Biochemist: A tryptophan on a helix marks the site on our target, an AAA ATPase from Gammaproteobacteria. The binder is an antibody Fv.

Target sequence: MKKILIIGNSGSGKSWLSEQLSRKLQLQEVNLDSIVWEPGGYNRKRSPEAIEDEIASLRTQHSWVIEGVFGALAEQLIPSADTLLFLDLEWSVCESSLHARGSESSKQLDVEQAEKNFSELLQWASEYSERESKSSWQFHQLLFNDFHGKKIRFATRSQVNSFVAETTC

Starting Fv: VH: QVQLVQSGAEVKKPGSSVKVSCKASGYTFVFYEIHWVRQAPGQGLEWMGIIYPLDREAYYNQRFKGRVTITADESTSTAYMELSSLRSEDTAVYYCARGTGSGSAMEYWGQGTLVTVSS VL: DIVMTQTPLSLSVTPGQPASISCRSSQSLLNSFGKTYLHWYLQKPGQSPQLLIYKVSNRFSGVPDRFSGSGSGTDFTLKISRVEAEDVGVYYCMQGLQKPYTFGQGTKLEIK

The two are predicted to dock like this:
């Protein structure tokens, strides 16, 4: 495994798995959020050209672990990936993880706005299985089904933990 | 409070283009799809297309393929619909509407923009 | 495209009486998760459409409980238990299962 792509819902543990594999396999770690957003949160997307340039750069690299919910970007990276990992956890597990991270209200002066933003994130993440965008269960499942390389679908955190424990350099 | 405010009425000549804006407020713009729906005078509703701002993906009713372009500017929380090669049959009120991401129910609607195409 | 057919196209109702509007789709609106993507809208005179009922039977926030939706598969009904003057307008069903999303022709409700 040298070019690993990780997909799944918000709160499914994609970033944790990416960090574990990056450390164990000595791979560059890339979060698709960092490609999509300007530094400083969810309020400014990068231009389509900037995103396209970053994806093109990643396609030329020898190794990486890349994770995100953005199926449209994942689709563009699929031809370069040797491994596809789908964190297909139940919503209740994802929801618990999102609540454990909480809103950023303790770090912000506007507690009411921070709680509203977190509520909207929860609502958006809860719609993962019913959405028809490329950031959805249906599209992630399509990518997984069509992938011809090494692929693993995880339904539980125990399965993810076992996979990490068995992974060796 | 969720609010969608559209650009003002337009009068256009056949063969020209129109671009209608839809400015959203009261929610996190990228988490919700925006639909475009039109209504010719005295007629029913016709779905034109949808944009998912988070993914920057738009899908169109095939009846408008090649003439309609739907975009979003996340920095201004604004969606746009551009209709080209206008005909008199394109005279209608054009609505934007915010969905939920589940089952395409359109929960909140803009006030509508009348586009009149006359020679 | 999924064709949506409403009946009747026009309805005249005495205030306080019930009203019923039928919507039929050319194919089932049930998805693989067991959800049915049939929605109802009201367009009052001179206004934008407003959501009444989503996914067959769920009232949208602020919609009075005199409005109810029912049905399955291809056959759906919107009922108003007691029509009020503010209920005048055009009612549309819409399928949200398959793009392009499509509306019924509309049912104009008038007060006698």
């Amino acid at each position: 495994m040298k070019k690993i792509l990780i997909i799944g819902n918000s709160g499914s543990g994609k970033s944790w798995l990416s960090e574990q594999l990056s450390r164990k396999l000595q791979l560059q770690e890339v979060n698709l959020d960092s490609i999509v957003w300007e530094p400083g949160g969810y309020n400014r997307k990068r231009s389509p050209e900037a995103i396209e340039d970053e994806i093109a750069s990643l396609r030329t690299q020898h190794s990486w672990v890349i994770e995100g919910v953005f199926g449209a970007l994942a689709e563009q990276l699929i031809p370069s990936a040797d491994t596809l990992l789908f964190l297909d956890l139940e919503w209740s597990v994802c929801e618990s993880s999102l609540h454990a991270r909480g809103s950023e209200s303790s770090k912000q002066l506007d507690v009411e706005q921070a709680e509203k933003n977190f509520s909207e994130l929860l609502q958006w993440a809860s719609e993962y299985s019913e959405r028809e965008s490329k950031s959805s269960w249906q599209f992630h499942q399509l990518l997984f089904n069509d992938f011809h390389g090494k692929k693993i679908r995880f339904a539980t955190r125990s399965q993810v933990n076992s996979f990490v424990a068995e992974t060796t350099c | 409070q969720v609010q969608l405010v559209q650009s003002g009425a337009e009068v256009k000549k056949p063969g020209s283009s129109v671009k209608v804006s839809c400015k959203a407020s009261g929610y996190t713009f990228v988490f919700y799809e925006i639909h475009w729906v039109r209504q010719a005078p005295g007629q029913g509703l016709e779905w034109m297309g949808i944009i998912y701002p988070l993914d920057r993906e738009a899908y169109y009713n095939q009846r408008f393929k090649g003439r309609v372009t739907i975009t979003a500017d996340e920095s201004t929380s604004t969606a746009y619909m551009e209709l080209s090669s206008l005909r008199s049959e394109d005279t209608a009120v054009y609505y934007c509407a915010r969905g939920t991401g589940s089952g395409s129910a359109m929960e909140y609607w803009g006030q509508g923009t009348l586009v009149t195409v006359s020679s | 495209d999924i064709v949506m057919t409403q009946t009747p196209l026009s309805l005249s109702v005495t205030p306080g009486q019930p009203a019923s509007i039928s919507c039929r789709s050319s194919q089932s609106l049930l998805n693989s998760f067991g959800k049915t993507y049939l929605h109802w809208y009201l367009q009052k005179p001179g206004q934008s459409p407003q959501l009444l009922i989503y996914k067959v039977s769920n009232r949208f926030s602020g919609v009075p409980d005199r409005f109810s939706g029912s049905g399955s598969g291809t056959d759906f009904t919107l009922k108003i238990s007691r029509v009020e003057a503010e209920d005048v307008g055009v009612y549309y069903c819409m399928q949200g299962l398959q793009k392009p999303y499509t509306f019924g022709q509309g049912t104009k409700l008038e007060i006698k």

How do the two meet?

Structural biologist: That tryptophan, Trp124, lies against H:Phe31 and H:Leu54, with charged residues such as Lys45, Glu120 and Glu132 elsewhere in the site. H: and L: mark the heavy and light chains, target residues have no prefix, and numbering is sequential along each chain. All structures and binding effects here are computed predictions, not experimental findings. Each variant is compared with the baseline, the best design so far.

Biochemist: Going by predicted binding, is L:p.Phe33Leu something I'd regret ordering?

Structural biologist: No, predicted binding improves, and this becomes the baseline. In CDR-L1, the phenylalanine rests against Ser129 and Trp137, whereas leucine only grazes Ser129 and Glu130. A smaller side chain may be easier to accommodate here, but the reduced contact doesn't itself explain the gain.

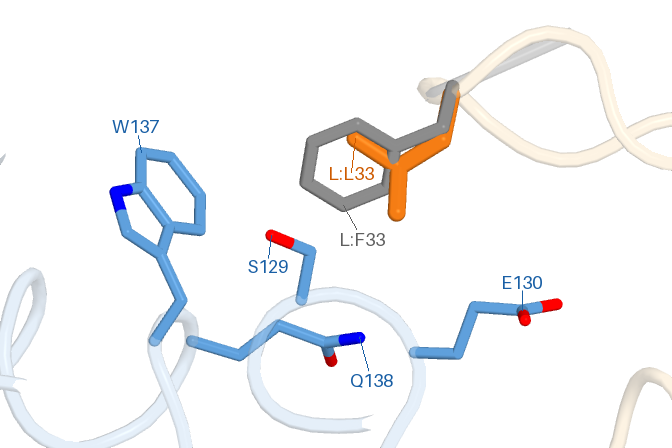
L:p.Phe33Leu, with the old side chain gray, the new one orange, and target residues Ser129, Glu130, Trp137 and Gln138 blue. The close-ups each come from a single predicted structure, whose polar contacts are dashed; the text follows the consensus of the predictions, so the two can differ.

Biochemist: Is the H:p.Arg56Asp variant predicted to strengthen or weaken binding?

Structural biologist: It is predicted to strengthen it, so the mutation is kept. The CDR-H2 arginine touches Lys45 and Pro48 and hydrogen-bonds to the Arg46 backbone, but it puts a positive charge beside that of Lys45. Aspartate forms a salt bridge with the lysine instead. Turning repulsion into attraction probably outweighs the lost contacts, which include one between H:Phe31 and Tyr42.

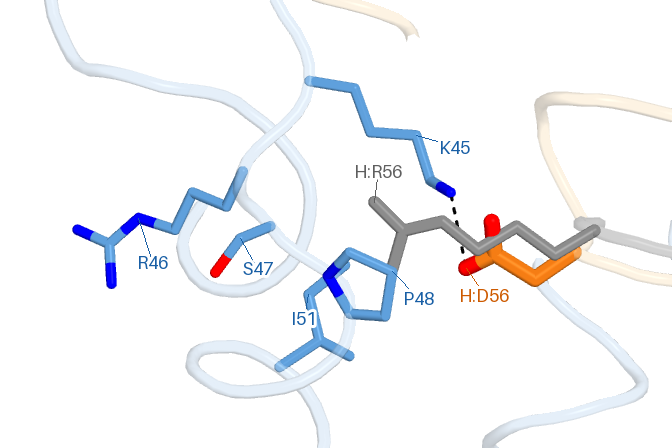
H:p.Arg56Asp with target residues Lys45, Arg46 and Pro48.

Biochemist: Is H:p.Gly101Ser harmful or helpful to the complex?

Structural biologist: Neither; it is modelled as roughly neutral, and the baseline stands. This CDR-H3 glycine just brushes Glu127 and Arg131. Serine sits against both and hydrogen-bonds to Glu127, while the H:Gly26 backbone picks up a bond to Lys116. Polar groups give up water to form such bonds, which may cancel the benefit.

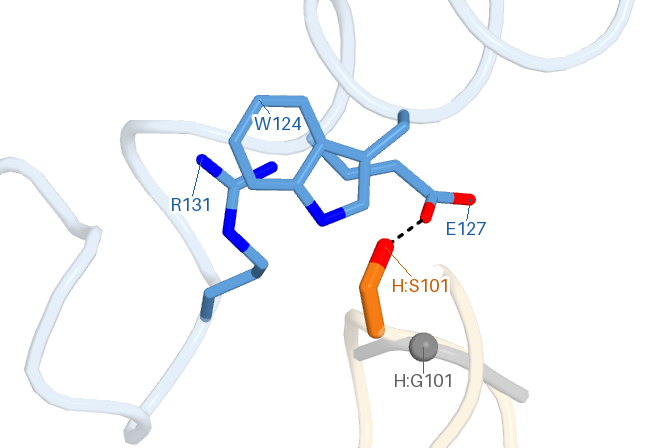
H:p.Gly101Ser with target residues Trp124, Glu127 and Arg131.

Biochemist: Would I regret ordering H:p.Gly26Val?

Structural biologist: Not really; predicted binding is about the same, so glycine stays. In the baseline, this CDR-H1 position has no lasting contact with the target. With valine it hydrogen-bonds to Lys116, but through the backbone, so the added side chain seems to find nothing to grip.

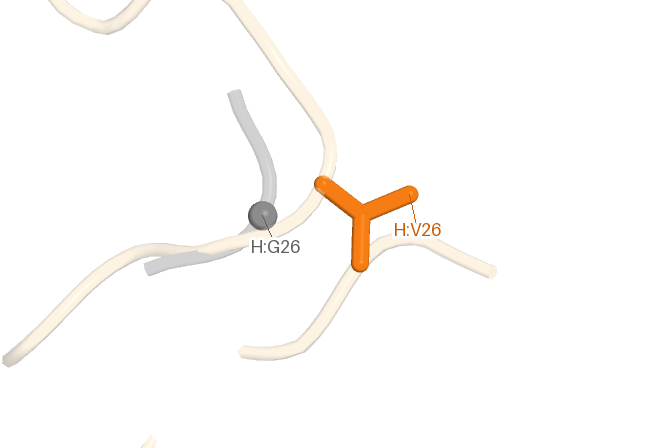
H:p.Gly26Val, with no target residue near enough to be drawn.

Biochemist: Does H:p.Leu54Pro strengthen or weaken predicted binding?

Structural biologist: It is predicted to weaken it greatly, and is dropped. From CDR-H2, leucine nestles against three aromatic residues, Trp37, Phe70 and Trp124. Proline keeps the Phe70 contact and a backbone hydrogen bond to Lys45, but reaches neither tryptophan. Lost hydrophobic packing is the likely cause, perhaps along with proline's constraint on the loop. New contacts from H:Phe31 to Tyr42 and from H:Glu57 to the Lys134 backbone don't compensate.

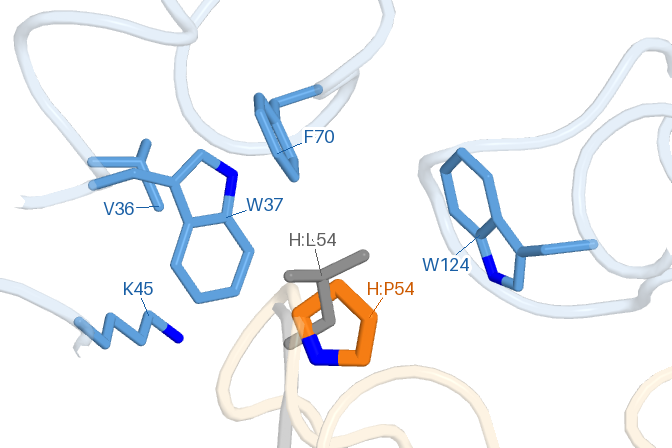
H:p.Leu54Pro with target residues Trp37, Lys45, Phe70 and Trp124.

Biochemist: Does H:p.Thr28Arg harm or help the complex?

Structural biologist: Neither, in the prediction, so threonine remains. This CDR-H1 residue hydrogen-bonds to Glu120 through both side chain and backbone. Arginine lies along Glu120, forms a salt bridge with it and bonds to the Tyr42 backbone. Meanwhile H:Phe31 loses Leu121, and H:Pro53 loses its backbone bond to Lys45. It looks like an even trade.

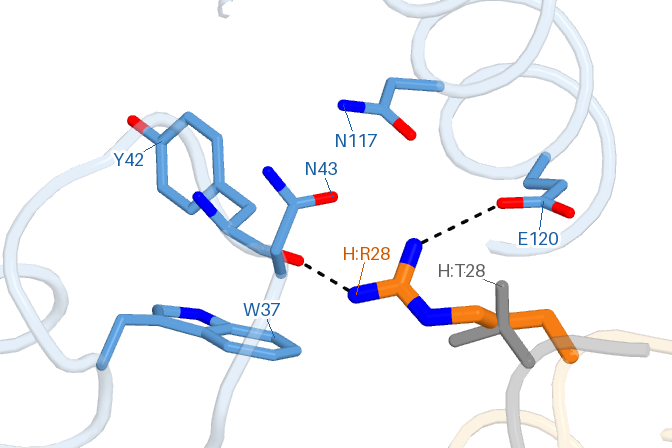
H:p.Thr28Arg with target residues Tyr42, Asn117 and Glu120.

Biochemist: Is H:p.Phe31Glu an order I'd regret?

Structural biologist: Probably; predicted binding gets far worse, and phenylalanine stays. Its ring, in CDR-H1, presses against Trp37, Glu120, Leu121 and Trp124. The glutamate variant can't be placed reliably on the target, so its contacts are unknown. Presumably a negative charge is a poor substitute for a ring in a largely hydrophobic patch bordered by Glu120.

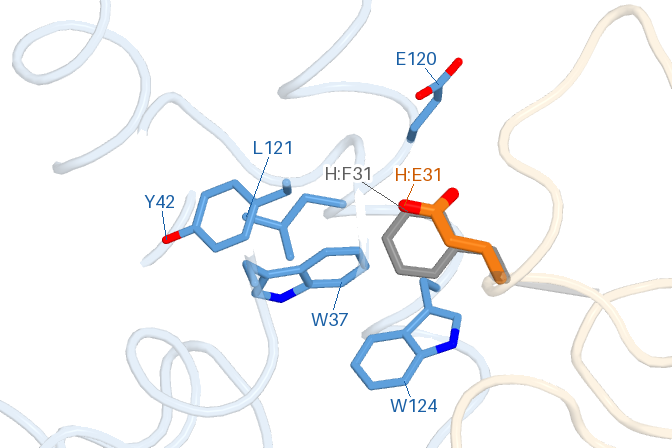
H:p.Phe31Glu with target residues Trp37, Glu120, Leu121 and Trp124.

Biochemist: Is L:p.Lys99Arg expected to strengthen or weaken binding?

Structural biologist: It is expected to strengthen it, and it joins the baseline. At this CDR-L3 position, both residues form a salt bridge with Glu132, so the contacts alone don't account for the difference. Arginine's broad guanidinium group may meet the carboxylate with better geometry.

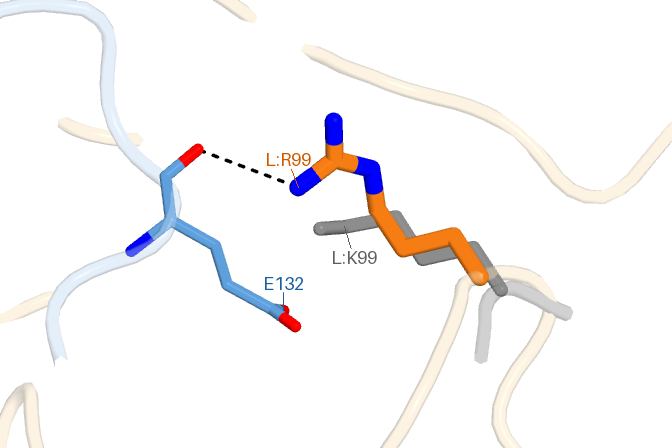
L:p.Lys99Arg with target residue Glu132.

Biochemist: Is H:p.Asp55Asn harmful or helpful?

Structural biologist: Harmful, by the prediction, so it isn't kept. The CDR-H2 aspartate hydrogen-bonds to Ser133 and Ser135 in a target loop. Asparagine loses both bonds and leans on Phe70. Nearby contacts shift too, with H:Glu57 exchanging its salt bridge to Lys134 for a bond to that residue's backbone. The two serine hydroxyls seem to prefer a charged acceptor to a neutral amide of similar size.

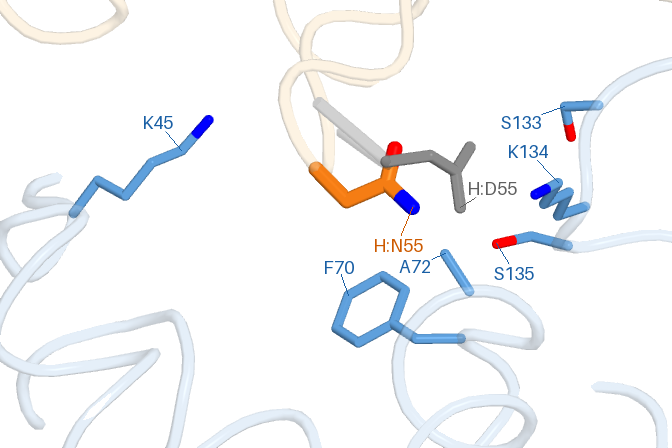
H:p.Asp55Asn with target residues Phe70, Ser133, Lys134 and Ser135.

Biochemist: Would I be sorry to order H:p.Asp56Tyr?

Structural biologist: Probably; computed binding gets worse, and aspartate holds its place. In the baseline it pairs with Lys45 and touches Pro48. Tyrosine only skims Lys45, and H:Val30 also loses contact with that lysine. Since aspartate fares better than both arginine and tyrosine, negative charge appears to matter more here than bulk.

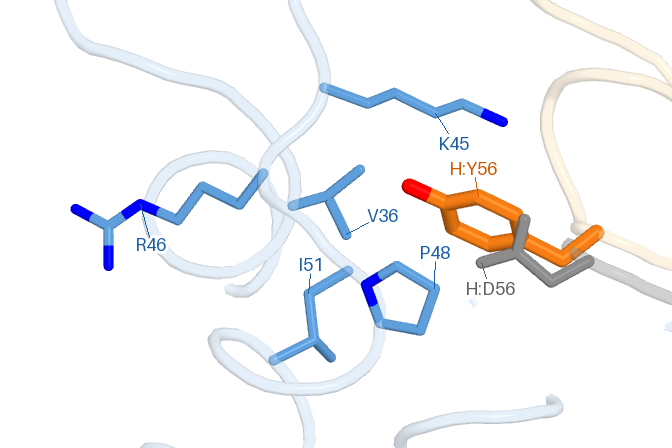
H:p.Asp56Tyr with target residues Lys45, Arg46 and Pro48.

Biochemist: Is the H:p.Glu33Gln variant predicted to bind more strongly or more weakly?

Structural biologist: It is predicted to bind more strongly, and becomes the baseline. Neither residue makes a stable target contact from this CDR-H1 position, so the effect looks indirect. H:Tyr32 gains contact with Glu120, H:Glu57 with Ser133, and the H:Leu54 backbone bonds to Lys45. Against that, H:Val30 leaves Lys45, and salt bridges disappear from H:Glu57 to Lys134 and from L:Lys55 to Glu130. Removing a negative charge may suit a site rich in glutamates, but these mixed changes don't settle the cause.

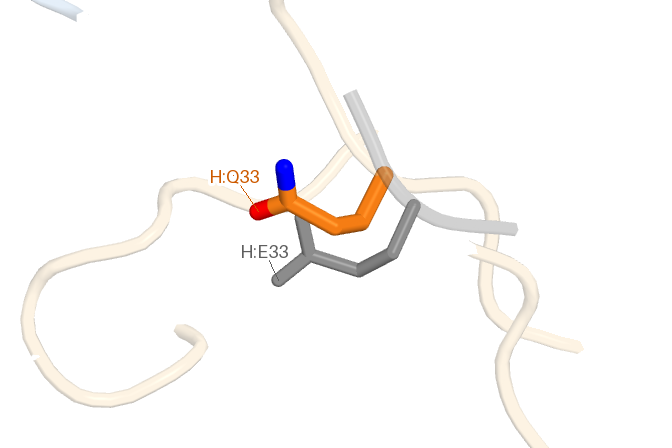
H:p.Glu33Gln, with no target residue near enough to be drawn.

Biochemist: Is H:p.Val30Ile helpful or harmful to the complex?

Structural biologist: Neither; it is predicted to be roughly neutral, so valine stays. Both side chains rest on Trp37 from CDR-H1, and isoleucine's extra carbon finds no new partner. Valine apparently supplies enough hydrophobic surface already.

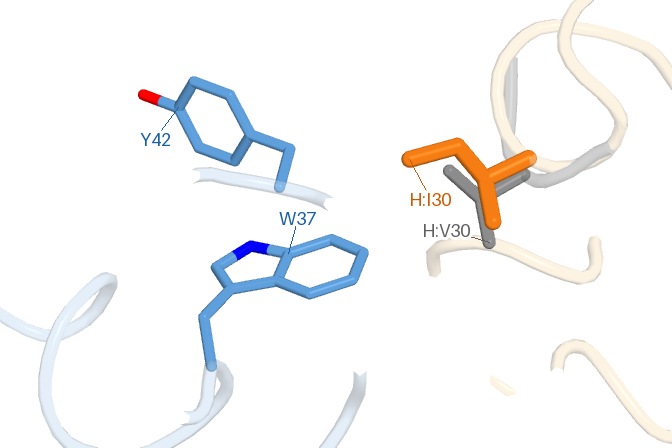
H:p.Val30Ile with target residues Trp37 and Tyr42.

Biochemist: Is L:p.Tyr101Arg something I'd regret ordering?

Structural biologist: Not really; modelled binding is essentially unchanged, and tyrosine is retained. Its hydrogen bond from CDR-L3 to Glu132 becomes a salt bridge, and H:Asp55 gains packing against Ser133. However, L:Arg99 loses a bond to the Glu132 backbone, and the backbones of H:Gly101 and Arg131 lose theirs. With Glu132 already paired to one arginine, a second may add little.

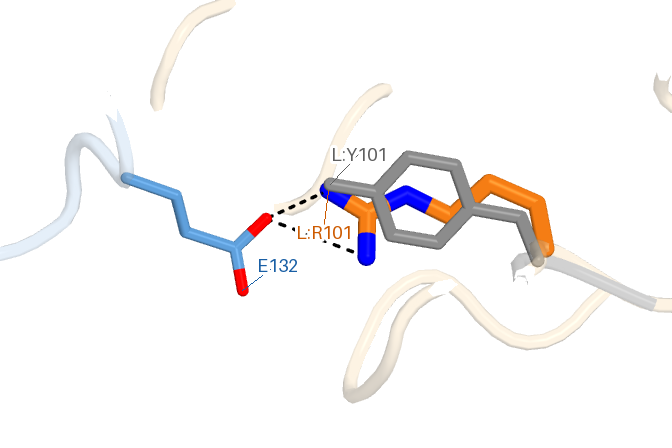
L:p.Tyr101Arg with target residue Glu132.

Biochemist: Does H:p.Tyr27Trp strengthen or weaken computed binding?

Structural biologist: Neither; predicted binding stays about the same, and the baseline doesn't change. The CDR-H1 tyrosine hardly reaches Glu120, and tryptophan makes only glancing contact with it and Lys116, while H:Tyr32 slips off Glu120. The position seems too peripheral for a larger ring to pay off.

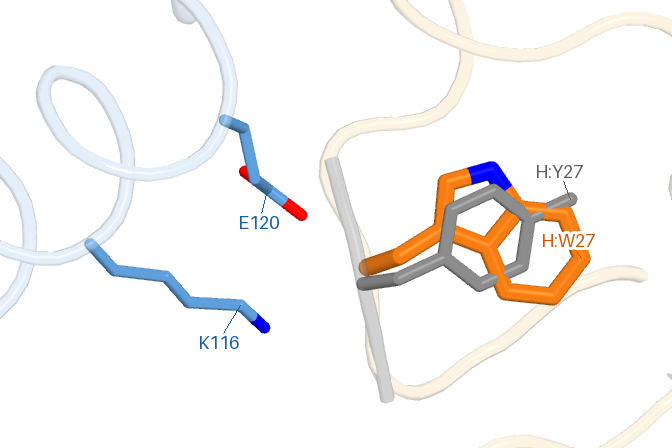
H:p.Tyr27Trp with target residues Lys116 and Glu120.

Biochemist: Does H:p.Tyr32Phe help or harm the complex?

Structural biologist: Neither; the prediction is roughly neutral, and the mutation is set aside. Either ring in this CDR-H1 position lies against Glu120, and phenylalanine also meets Gln123. That suggests the tyrosine hydroxyl contributes little overall.

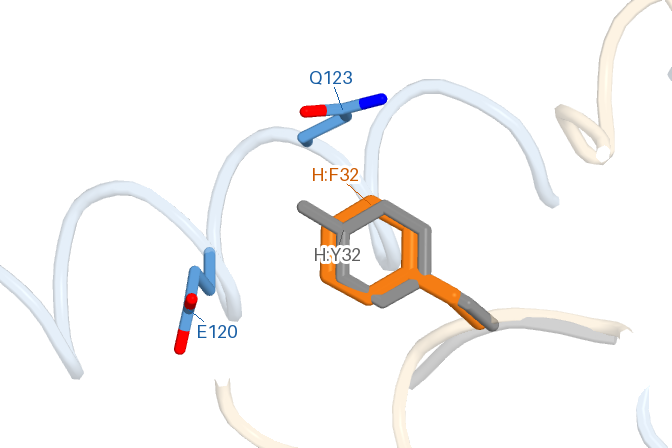
H:p.Tyr32Phe with target residues Glu120 and Gln123.

Biochemist: Would ordering L:p.Leu97Asp be cause for regret?

Structural biologist: Not really; expected binding is much the same, so leucine stays. Both residues only brush Glu132 from CDR-L3, perhaps too lightly for the new charge to matter. Elsewhere, L:Leu33 shifts from Ser129 to Glu130, and L:Lys55 regains its salt bridge with Glu130, to no evident net effect.

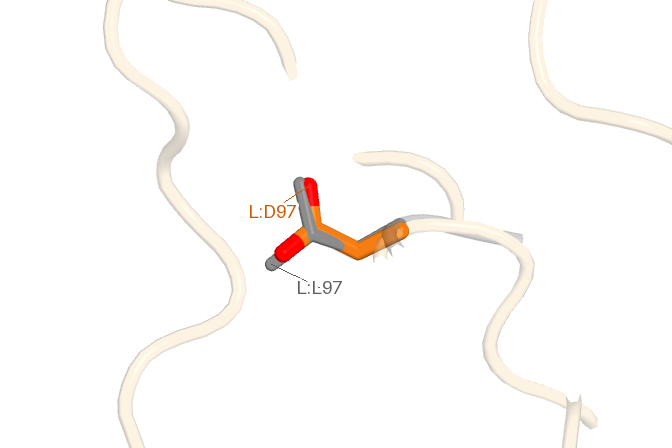
L:p.Leu97Asp, with no target residue near enough to be drawn.

Biochemist: Is H:p.Tyr27Phe predicted to strengthen or weaken binding?

Structural biologist: Neither; predicted binding holds about level, and tyrosine remains. Where tyrosine grazes Glu120, phenylalanine grazes both it and Lys116, and H:Tyr32 gains a hydrogen bond to Glu120. All three aromatic residues fare alike here, consistent with a position on the rim of the interface.

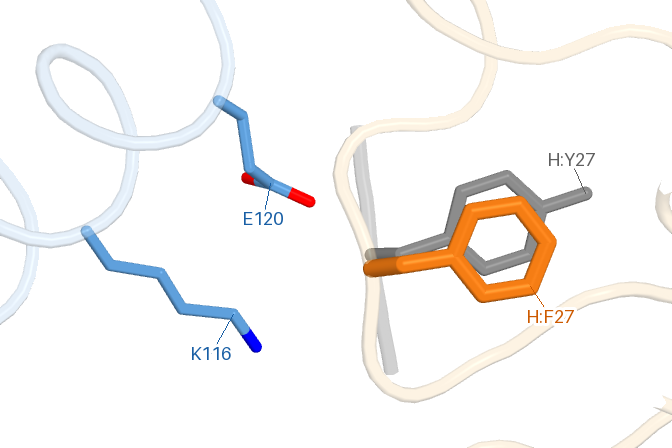
H:p.Tyr27Phe with target residues Lys116 and Glu120.

Biochemist: Which design comes out best overall?

Structural biologist: The one carrying H:p.Glu33Gln/H:p.Arg56Asp/L:p.Phe33Leu/L:p.Lys99Arg. It is predicted to bind far better than the starting Fv, and its interface is modelled with confidence.

Final Fv: VH: QVQLVQSGAEVKKPGSSVKVSCKASGYTFVFYQIHWVRQAPGQGLEWMGIIYPLDDEAYYNQRFKGRVTITADESTSTAYMELSSLRSEDTAVYYCARGTGSGSAMEYWGQGTLVTVSS VL: DIVMTQTPLSLSVTPGQPASISCRSSQSLLNSLGKTYLHWYLQKPGQSPQLLIYKVSNRFSGVPDRFSGSGSGTDFTLKISRVEAEDVGVYYCMQGLQRPYTFGQGTKLEIK

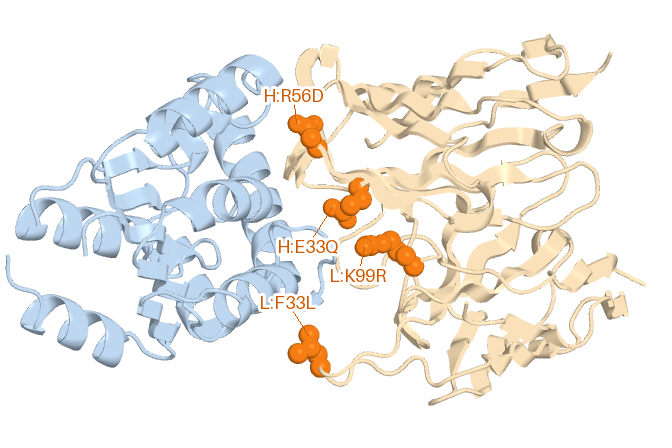
The whole final complex, with the target pale blue, the binder pale orange and the side chains that differ from the start as orange spheres.

Biochemist: So what does this target want from a binder?

Structural biologist: The predictions favor a hydrophobic centre, with an aromatic ring at H:31 against Leu121 and Trp124, and a leucine at H:54 reaching Trp37, Phe70 and Trp124. Around it they favor matched polar partners: aspartate at H:55 for Ser133 and Ser135, aspartate at H:56 for Lys45, and arginine at L:99 for Glu132. They also prefer neutral glutamine at H:33 and the smaller leucine at L:33, for less clear reasons.

They argue against putting an acid at H:31 or proline at H:54, neutralizing H:55, or facing Lys45 with a positive or bulky neutral residue at H:56. Swapping rings at the rim brings no predicted gain, and neither do the new salt bridges at H:28 and L:101, which come at the expense of existing contacts.